# A helical minibinder on a GreA/GreB C-terminal domain

The surface covered by the binder was built largely from loops and strands. It took in the target's N-terminal stretch from Met1 to Tyr8, the segment from Arg40 to Leu44, and a neighbouring patch formed by Phe52, Met101, Asp103 and Ala104. The target was a Caulobacteraceae protein containing a transcription elongation factor GreA/GreB C-terminal domain.

Target sequence: MFTRPPVYALADDVPKLQVLAQRSERDAPGAVLFAEEFDRLCVLSHGGKDPFVRPGSWLTYRDLRTKEERRVRLSHPGDGDQGADDVSMLSPLGAALIGLMEDAIFRWSEADGRLRAIKVVSIET

Starting binder sequence: SPPTIEEELAILRRSLEALRRWLEGQIKAHSINMPPSDDERKKIDDVKAEIAFLEKNIKWLESLQ

Predicted structure:
Amino acid sequence: MFTRPPVYALADDVPKLQVLAQRSERDAPGAVLFAEEFDRLCVLSHGGKDPFVRPGSWLTYRDLRTKEERRVRLSHPGDGDQGADDVSMLSPLGAALIGLMEDAIFRWSEADGRLRAIKVVSIET
Amino acid sequence: SPPTIEEELAILRRSLEALRRWLEGQIKAHSINMPPSDDERKKIDDVKAEIAFLEKNIKWLESLQ
Repeated sequence: MFTRPPVYALADDVPKLQVLAQRSERDAPGAVLFAEEFDRLCVLSHGGKDPFVRPGSWLTYRDLRTKEERRVRLSHPGDGDQGADDVSMLSPLGAALIGLMEDAIFRWSEADGRLRAIKVVSIET
Repeated sequence: SPPTIEEELAILRRSLEALRRWLEGQIKAHSINMPPSDDERKKIDDVKAEIAFLEKNIKWLESLQ
């Protein structure tokens, strides 16, 4: 009943996302999920106000199990992740967030078998 | 290969129809004399929220065409 939500990307972002998806980094914990989500991205030439999570977006998500909310920035691996709030696109959380709209709920299984669920609460423009 | 807007709309519309059908069945199964349990109410509310989300998403995609 609950499938993965739709995911979107601007055409301008696709080349960098494609490079990440093509790289088989065996030790990157979200690489498989990222590749799955990349293959699902609906690519748009321009979305006006971008109502979805992009590389570099600041957003707030809510963990639906703990109810905690966190403000994070979705970052490209190798851009010098220096902030405690930076989340790599190749982490499980970053791979789950890419392309999601506000109010989207994404559920996935982590490597230890635990189910995780998050909701995108807001995306900063 | 990535879906086009038309392919994505088709997926979303199928999901929306399935959720609406499920919700209609719940409405028919419950009444004043047979109300949903607390667990059933929570699931009904979650489905209503997902229906609203899908409707908004579909309208947004349609506006891009």

All structures and effects on binding described here were computed, and none was measured.

The 65-residue binder met this surface with an N-terminal loop and two helices. Pro3, in the loop, lay against the target's Arg40, Leu41 and Cys42. The first helix reached the target's Leu44, Pro6 and Met1, while the second supplied Phe53, Asn57, Trp60 and Leu64, among others. Each design was made from, and compared with, the baseline: the best binder up to that point.

## Proline 2 to leucine

With proline 2 mutated to leucine, the binder was predicted to bind the target far better. Pro2, in the N-terminal loop, had only grazed the target's Asp39 and Leu41, whereas Leu2 packed against Phe38, Asp39 and Val43. The longer, branched side chain apparently reached a hydrophobic patch that the compact proline ring could not. Elsewhere, the binder's Asn57 gained contact with the target's Pro6, and Pro3 lost contact with Cys42. This design became the baseline.

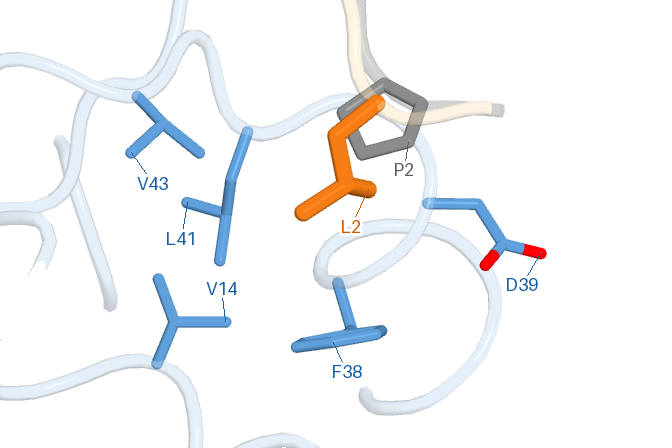
Proline 2 to leucine beside the target's Phe38, Asp39 and Val43, with the old side chain gray, the new one orange and target residues blue. Dashes in these pictures mark polar contacts in a single prediction; only those that persist from model to model count as bonds in the text.

## Leucine 64 to glutamine

The leucine 64 to glutamine variant was expected to leave the binder less able to bind. Leu64, near the end of the second helix, had rested on the target's Leu44, which glutamine hardly reached. A salt bridge from the binder's Lys56 to the target's Asp103 also disappeared. A polar amide was presumably a poor partner for a leucine, and the mutation was dropped.

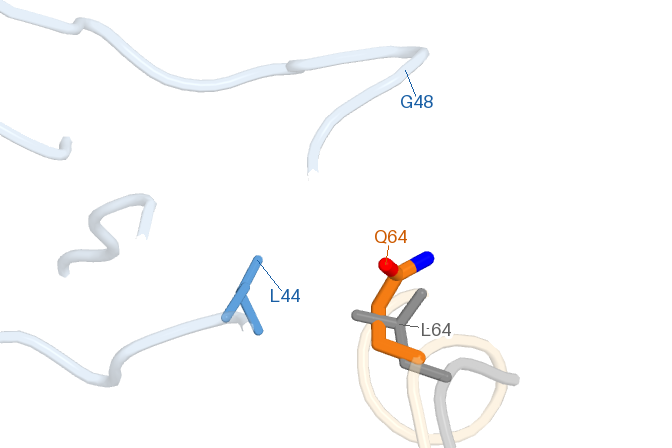
Leucine 64 to glutamine, with the target's Leu44 and Gly48.

## Glutamate 50 to isoleucine

The glutamate 50 to isoleucine variant bound far less strongly in the prediction. In the baseline, Glu50 of the second helix only brushed the target's Thr3, and isoleucine made no lasting contact. So small a change in contacts did not explain so large a loss. The baseline kept its glutamate.

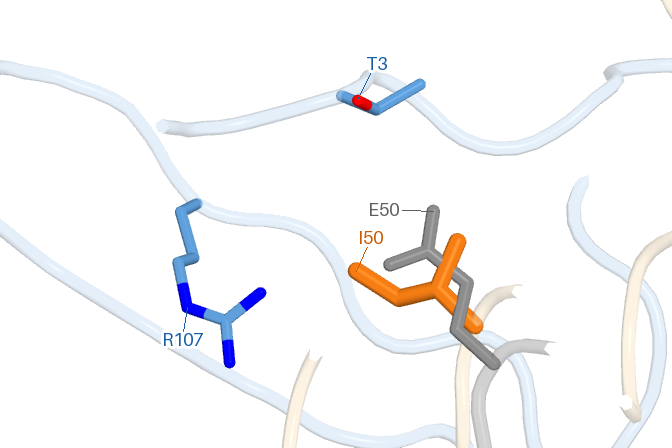
Glutamate 50 to isoleucine, with the target's Thr3 and Arg107.

## Lysine 43 to methionine and leucine 64 to lysine

Given both lysine 43 to methionine and leucine 64 to lysine, the binder was predicted to bind far worse. In the second helix, Lys43 had been at the fringe of the target's Met1, and Leu64 had packed against Leu44. The variant could not be placed reliably on the target, so its contacts were unknown. A charge beside Leu44 was a plausible cause, in keeping with the glutamine result, but the two mutations could not be separated. Neither was kept.

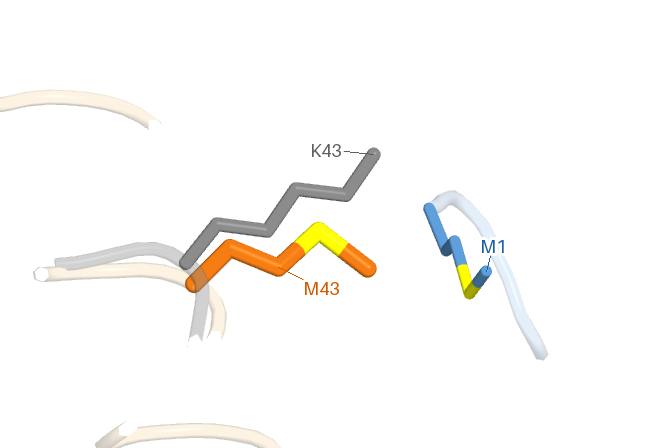
Lysine 43 to methionine near the target's Met1, with the variant laid onto the earlier design's pose.

## Leucine 12 to isoleucine

The leucine 12 to isoleucine variant was expected to leave the binder better able to bind. Both side chains packed from the first helix onto the target's Pro6, but their neighbours changed: the binder's Leu54 came into contact with Pro6, and Phe53 left it. Isoleucine branches closer to the backbone than leucine, and that shape may have let the helices settle more snugly around the proline ring. This design became the baseline.

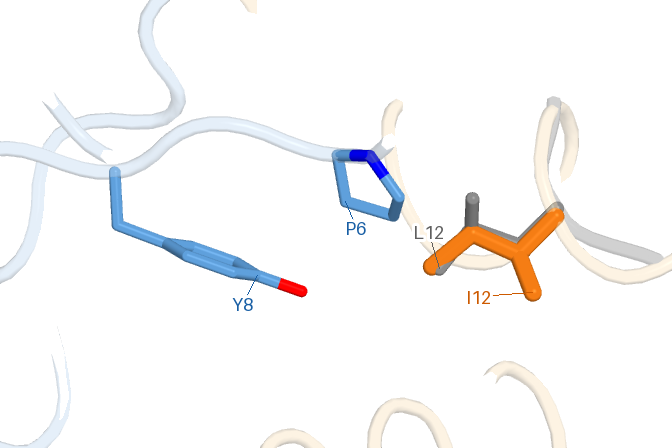
Leucine 12 to isoleucine, with the target's Pro6 and Tyr8.

## Glutamate 24 to alanine

The glutamate 24 to alanine variant bound about as strongly as the baseline in the prediction. Neither residue at this position in the first helix made a persistent contact with the target, which probably explained why removing the charge mattered little. The mutation was not retained.

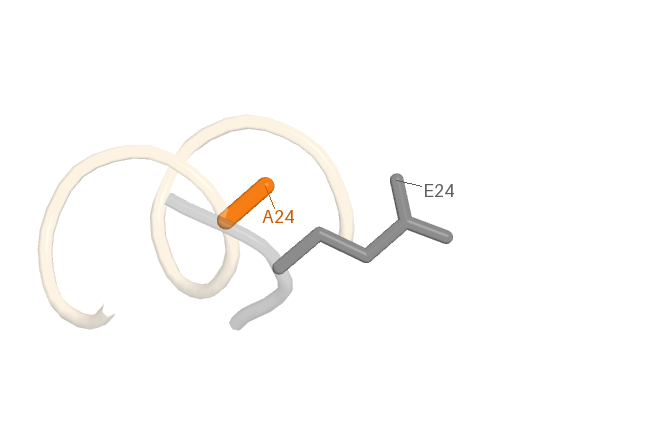
Glutamate 24 to alanine, with no target residue near enough to be drawn.

## Leucine 64 to isoleucine

With leucine 64 mutated to isoleucine, the binder was predicted to bind much as before. Isoleucine preserved the packing on the target's Leu44 that glutamine had weakened, suggesting that hydrophobic character counted for more here than exact shape. Leucine stayed in the baseline.

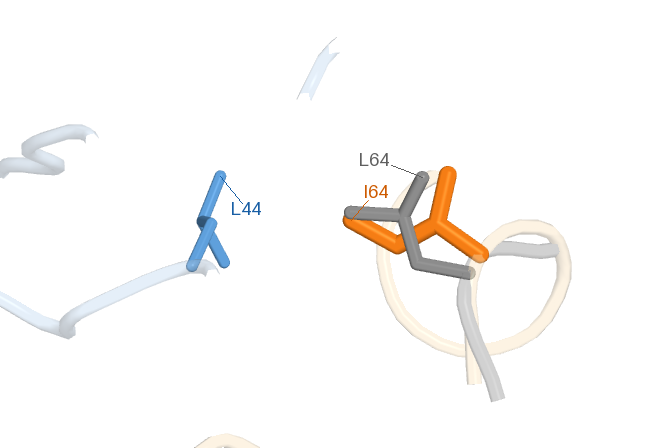
Leucine 64 to isoleucine, with the target's Leu44.

## Valine 47 to alanine

The valine 47 to alanine variant was expected to leave the binder about as able to bind. Valine and alanine alike made only glancing contact from the second helix with the target's Phe2, so the smaller side chain seemingly had little to lose. The baseline was unchanged.

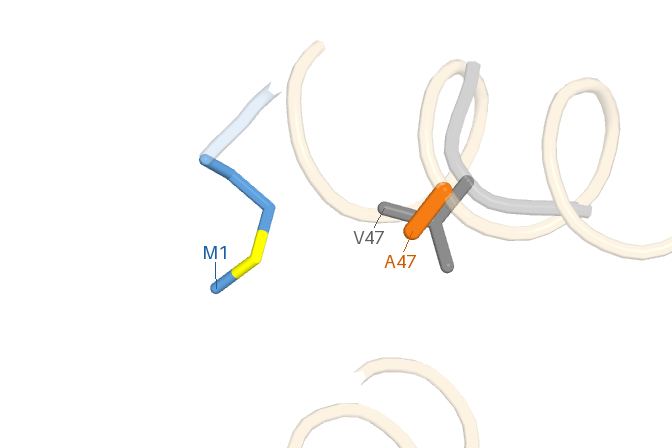
Valine 47 to alanine, with the target's Met1.

## Proline 3 to glutamate

The proline 3 to glutamate variant bound with about the same strength in the prediction. Pro3 had packed on the target's Arg40 and Leu41; Glu3 instead formed main-chain hydrogen bonds with Leu41 and Val43. Unlike proline, glutamate has a backbone NH to donate. The binder's Ser1 also gained a main-chain bond to the target's Asp39, while Leu2 lost its packing there. The new bonds may merely have offset the lost packing, and the mutation was not adopted.

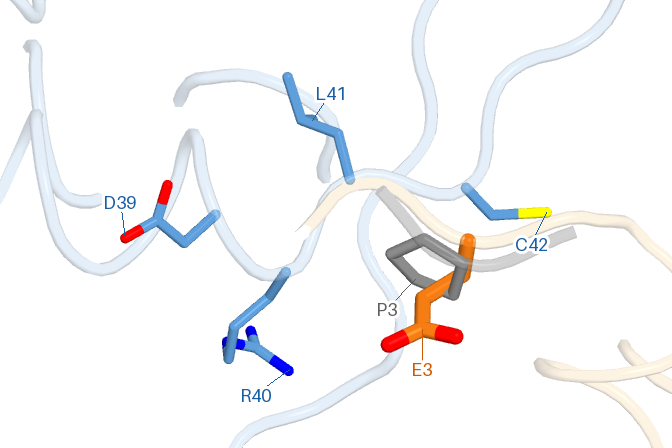
Proline 3 to glutamate, with the target's Asp39, Arg40, Leu41 and Cys42.

## Proline 3 to lysine and tryptophan 60 to phenylalanine

Given proline 3 to lysine together with tryptophan 60 to phenylalanine, the binder was predicted to bind better. Lys3 replaced proline's packing with the same main-chain bonds to the target's Leu41 and Val43 that glutamate had made, and added a hydrogen bond to the backbone of Arg40. Ser1 again bonded to the target's Asp39, and Leu2 shifted its packing from Asp39 to Leu41.

In the second helix, Trp60 had lain among the target's Tyr8, Leu44, Pro51, Phe52 and Met101. The smaller Phe60 exchanged Pro51 for Asp50 and kept the rest, while the binder's Phe53 gained contact with Pro5. Because the main-chain bonds had brought no net benefit with glutamate, the gain may have come from the lysine side chain, the fit of the smaller ring, or both. The two mutations entered the baseline together.

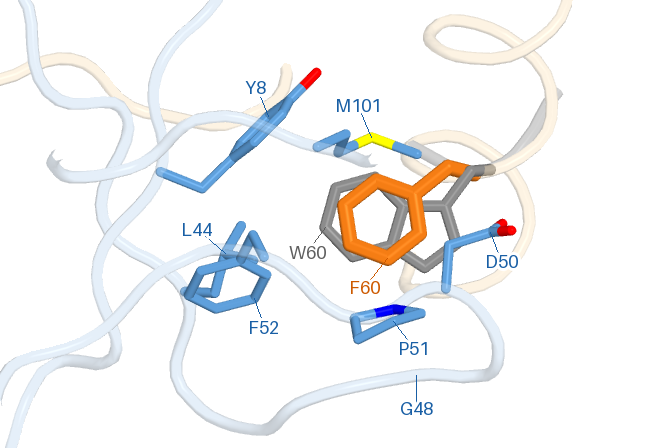
Tryptophan 60 to phenylalanine among the target's Tyr8, Leu44, Asp50, Pro51, Phe52 and Met101.

## Glutamate 50 to phenylalanine and leucine 64 to phenylalanine

The variant combining glutamate 50 to phenylalanine with leucine 64 to phenylalanine was expected to leave binding about the same. Glu50 by then packed on the target's Phe2, and Phe50 added Pro5. Phe64 kept Leu44 and extended to His46, Gly47 and Gly48. The binder's Phe60 also reached Gly48 and Lys3 bonded to the backbone of Asp39, but Asp46 lost contact with the target's Phe2.

The broader contact brought no net gain, although opposing effects could have cancelled. The result also suggested that the earlier loss with Ile50 was not simply due to removing a charge. Neither mutation was kept.

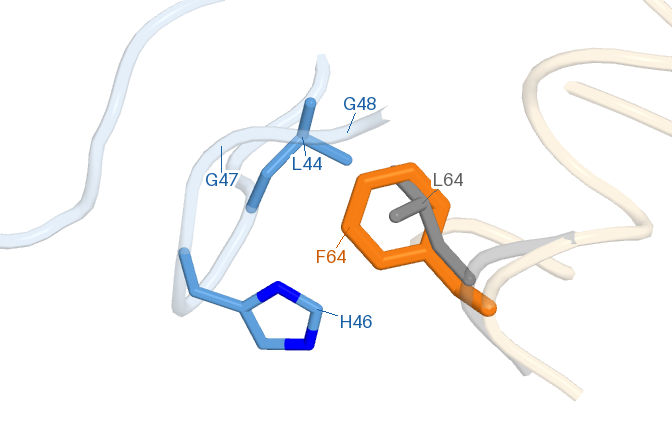
Leucine 64 to phenylalanine, with the target's Leu44, His46, Gly47 and Gly48.

## Leucine 2 to isoleucine

The leucine 2 to isoleucine variant bound about as strongly in the prediction. Ile2 held on to the target's Phe38 and Val43, gave up Leu41 and formed a main-chain hydrogen bond with Asp39. The hydrophobic patch appeared to accept either isomer, and leucine remained in the baseline.

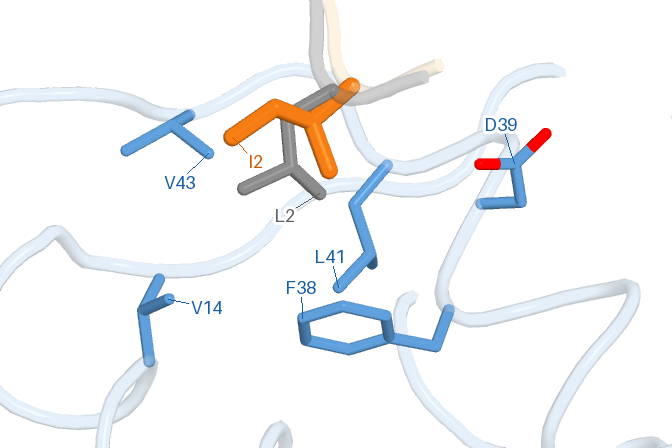
Leucine 2 to isoleucine, with the target's Phe38, Asp39, Leu41 and Val43.

## Asparagine 57 to glutamine

With asparagine 57 mutated to glutamine, the binder was predicted to bind essentially no differently. Both amides packed from the second helix on the target's Pro6 and hydrogen-bonded to Tyr8, so the extra methylene was evidently accommodated. The binder's Lys56 lost its packing on the target's Met101 and its bond to the Glu102 backbone, at no apparent net cost. Asparagine was retained.

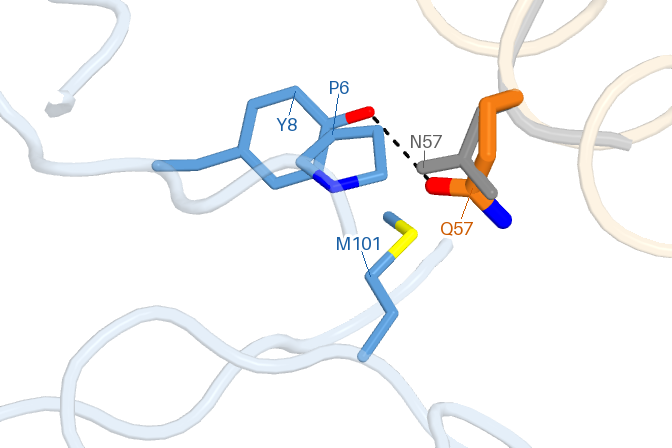
Asparagine 57 to glutamine, with the target's Pro6, Tyr8 and Met101.

## Lysine 43 to valine

The lysine 43 to valine variant was expected to leave the binder about equally able to bind. Neither residue had a stable contact with the target. This tolerance cast further suspicion on Lys64 in the earlier double mutant, though methionine 43 was never tested alone. The baseline stood.

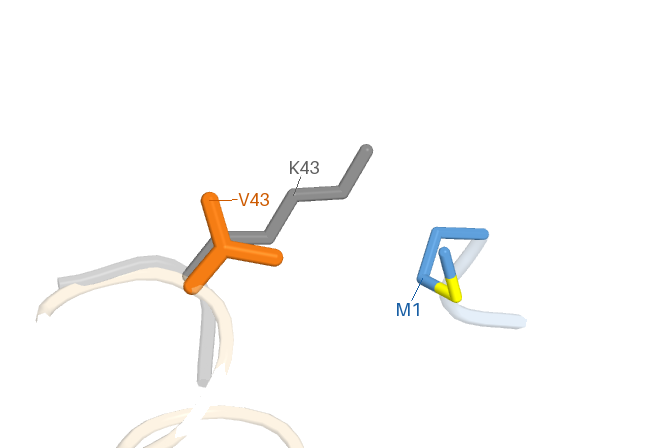
Lysine 43 to valine, with the target's Met1.

## Leucine 2 to methionine

The leucine 2 to methionine variant bound with similar strength in the prediction. Like isoleucine, methionine kept the target's Phe38 and Val43 and traded Leu41 for a main-chain bond to Asp39; it also reached Val14. Covering Phe38 and Val43, as all three residues did, seemed to be what mattered. The mutation was not carried forward.

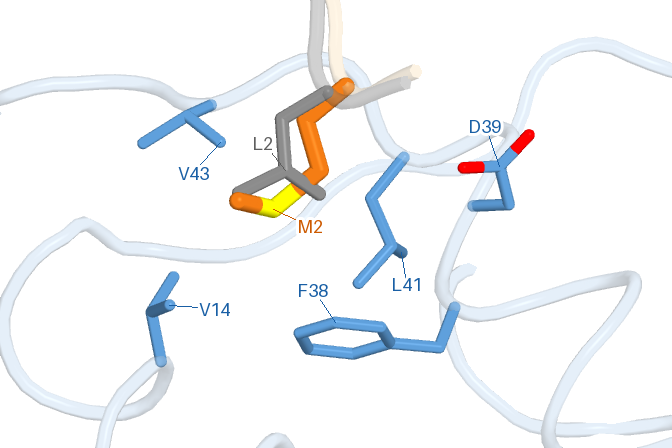
Leucine 2 to methionine, with the target's Val14, Phe38, Asp39 and Val43.

## Glutamate 8 to glycine

With glutamate 8 mutated to glycine, the binder was predicted to bind about as well. Glu8, in the first helix, had packed on the target's Cys42, which glycine scarcely touched. The binder's Lys3 took up packing on Leu41 and Cys42, perhaps compensating, and moved its hydrogen bond from the backbone of Arg40 to that of Asp39. Phe53 lost contact with the target's Pro5, and Lys56 lost its bond to Glu102. The baseline kept glutamate.

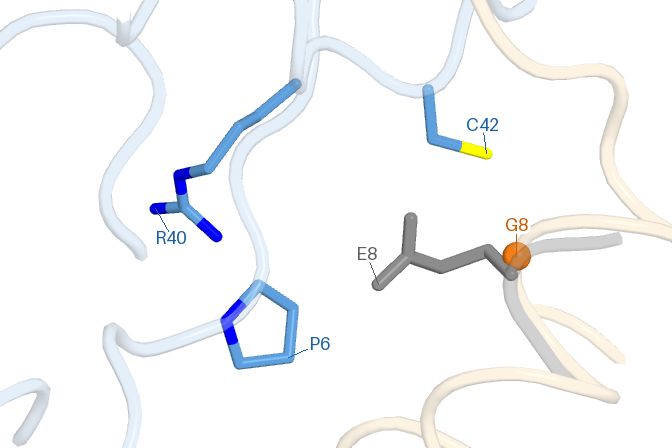
Glutamate 8 to glycine, with the target's Pro6, Arg40 and Cys42.

## The final design

The best design overall carried proline 2 to leucine, proline 3 to lysine, leucine 12 to isoleucine and tryptophan 60 to phenylalanine. It was predicted to bind far better than the starting binder, with a confidently modelled interface.

Final binder sequence: SLKTIEEELAIIRRSLEALRRWLEGQIKAHSINMPPSDDERKKIDDVKAEIAFLEKNIKFLESLQ

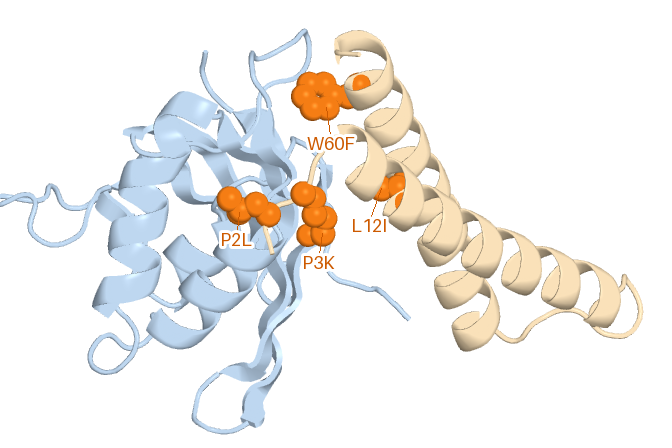
The whole final complex, with the target pale blue, the binder pale orange and side chains that differ from the start as orange spheres.

## What the target wanted from a binder

The predictions favored a sizeable hydrophobic side chain at binder position 2, covering the target's Phe38 and Val43; leucine, isoleucine and methionine all served. They preferred isoleucine to leucine at position 12, against Pro6. They also favored the pairing of Lys3, bonded to the target's backbone around Arg40 to Val43, with Phe60, seated among Tyr8, Leu44, Phe52 and Met101. Either amide at position 57 could bond to Tyr8, and position 64 suited a hydrophobic partner for Leu44. The binder's Ile5, Trp22, Phe53, Leu54, Lys56 and Leu61 also lined the modelled interface but were never varied.

The predictions argued against proline at position 2, isoleucine at position 50, and glutamine or, less certainly, lysine at position 64. The single mutations at positions 8, 24, 43 and 47 made little difference, and additional contacts did not by themselves bring stronger predicted binding.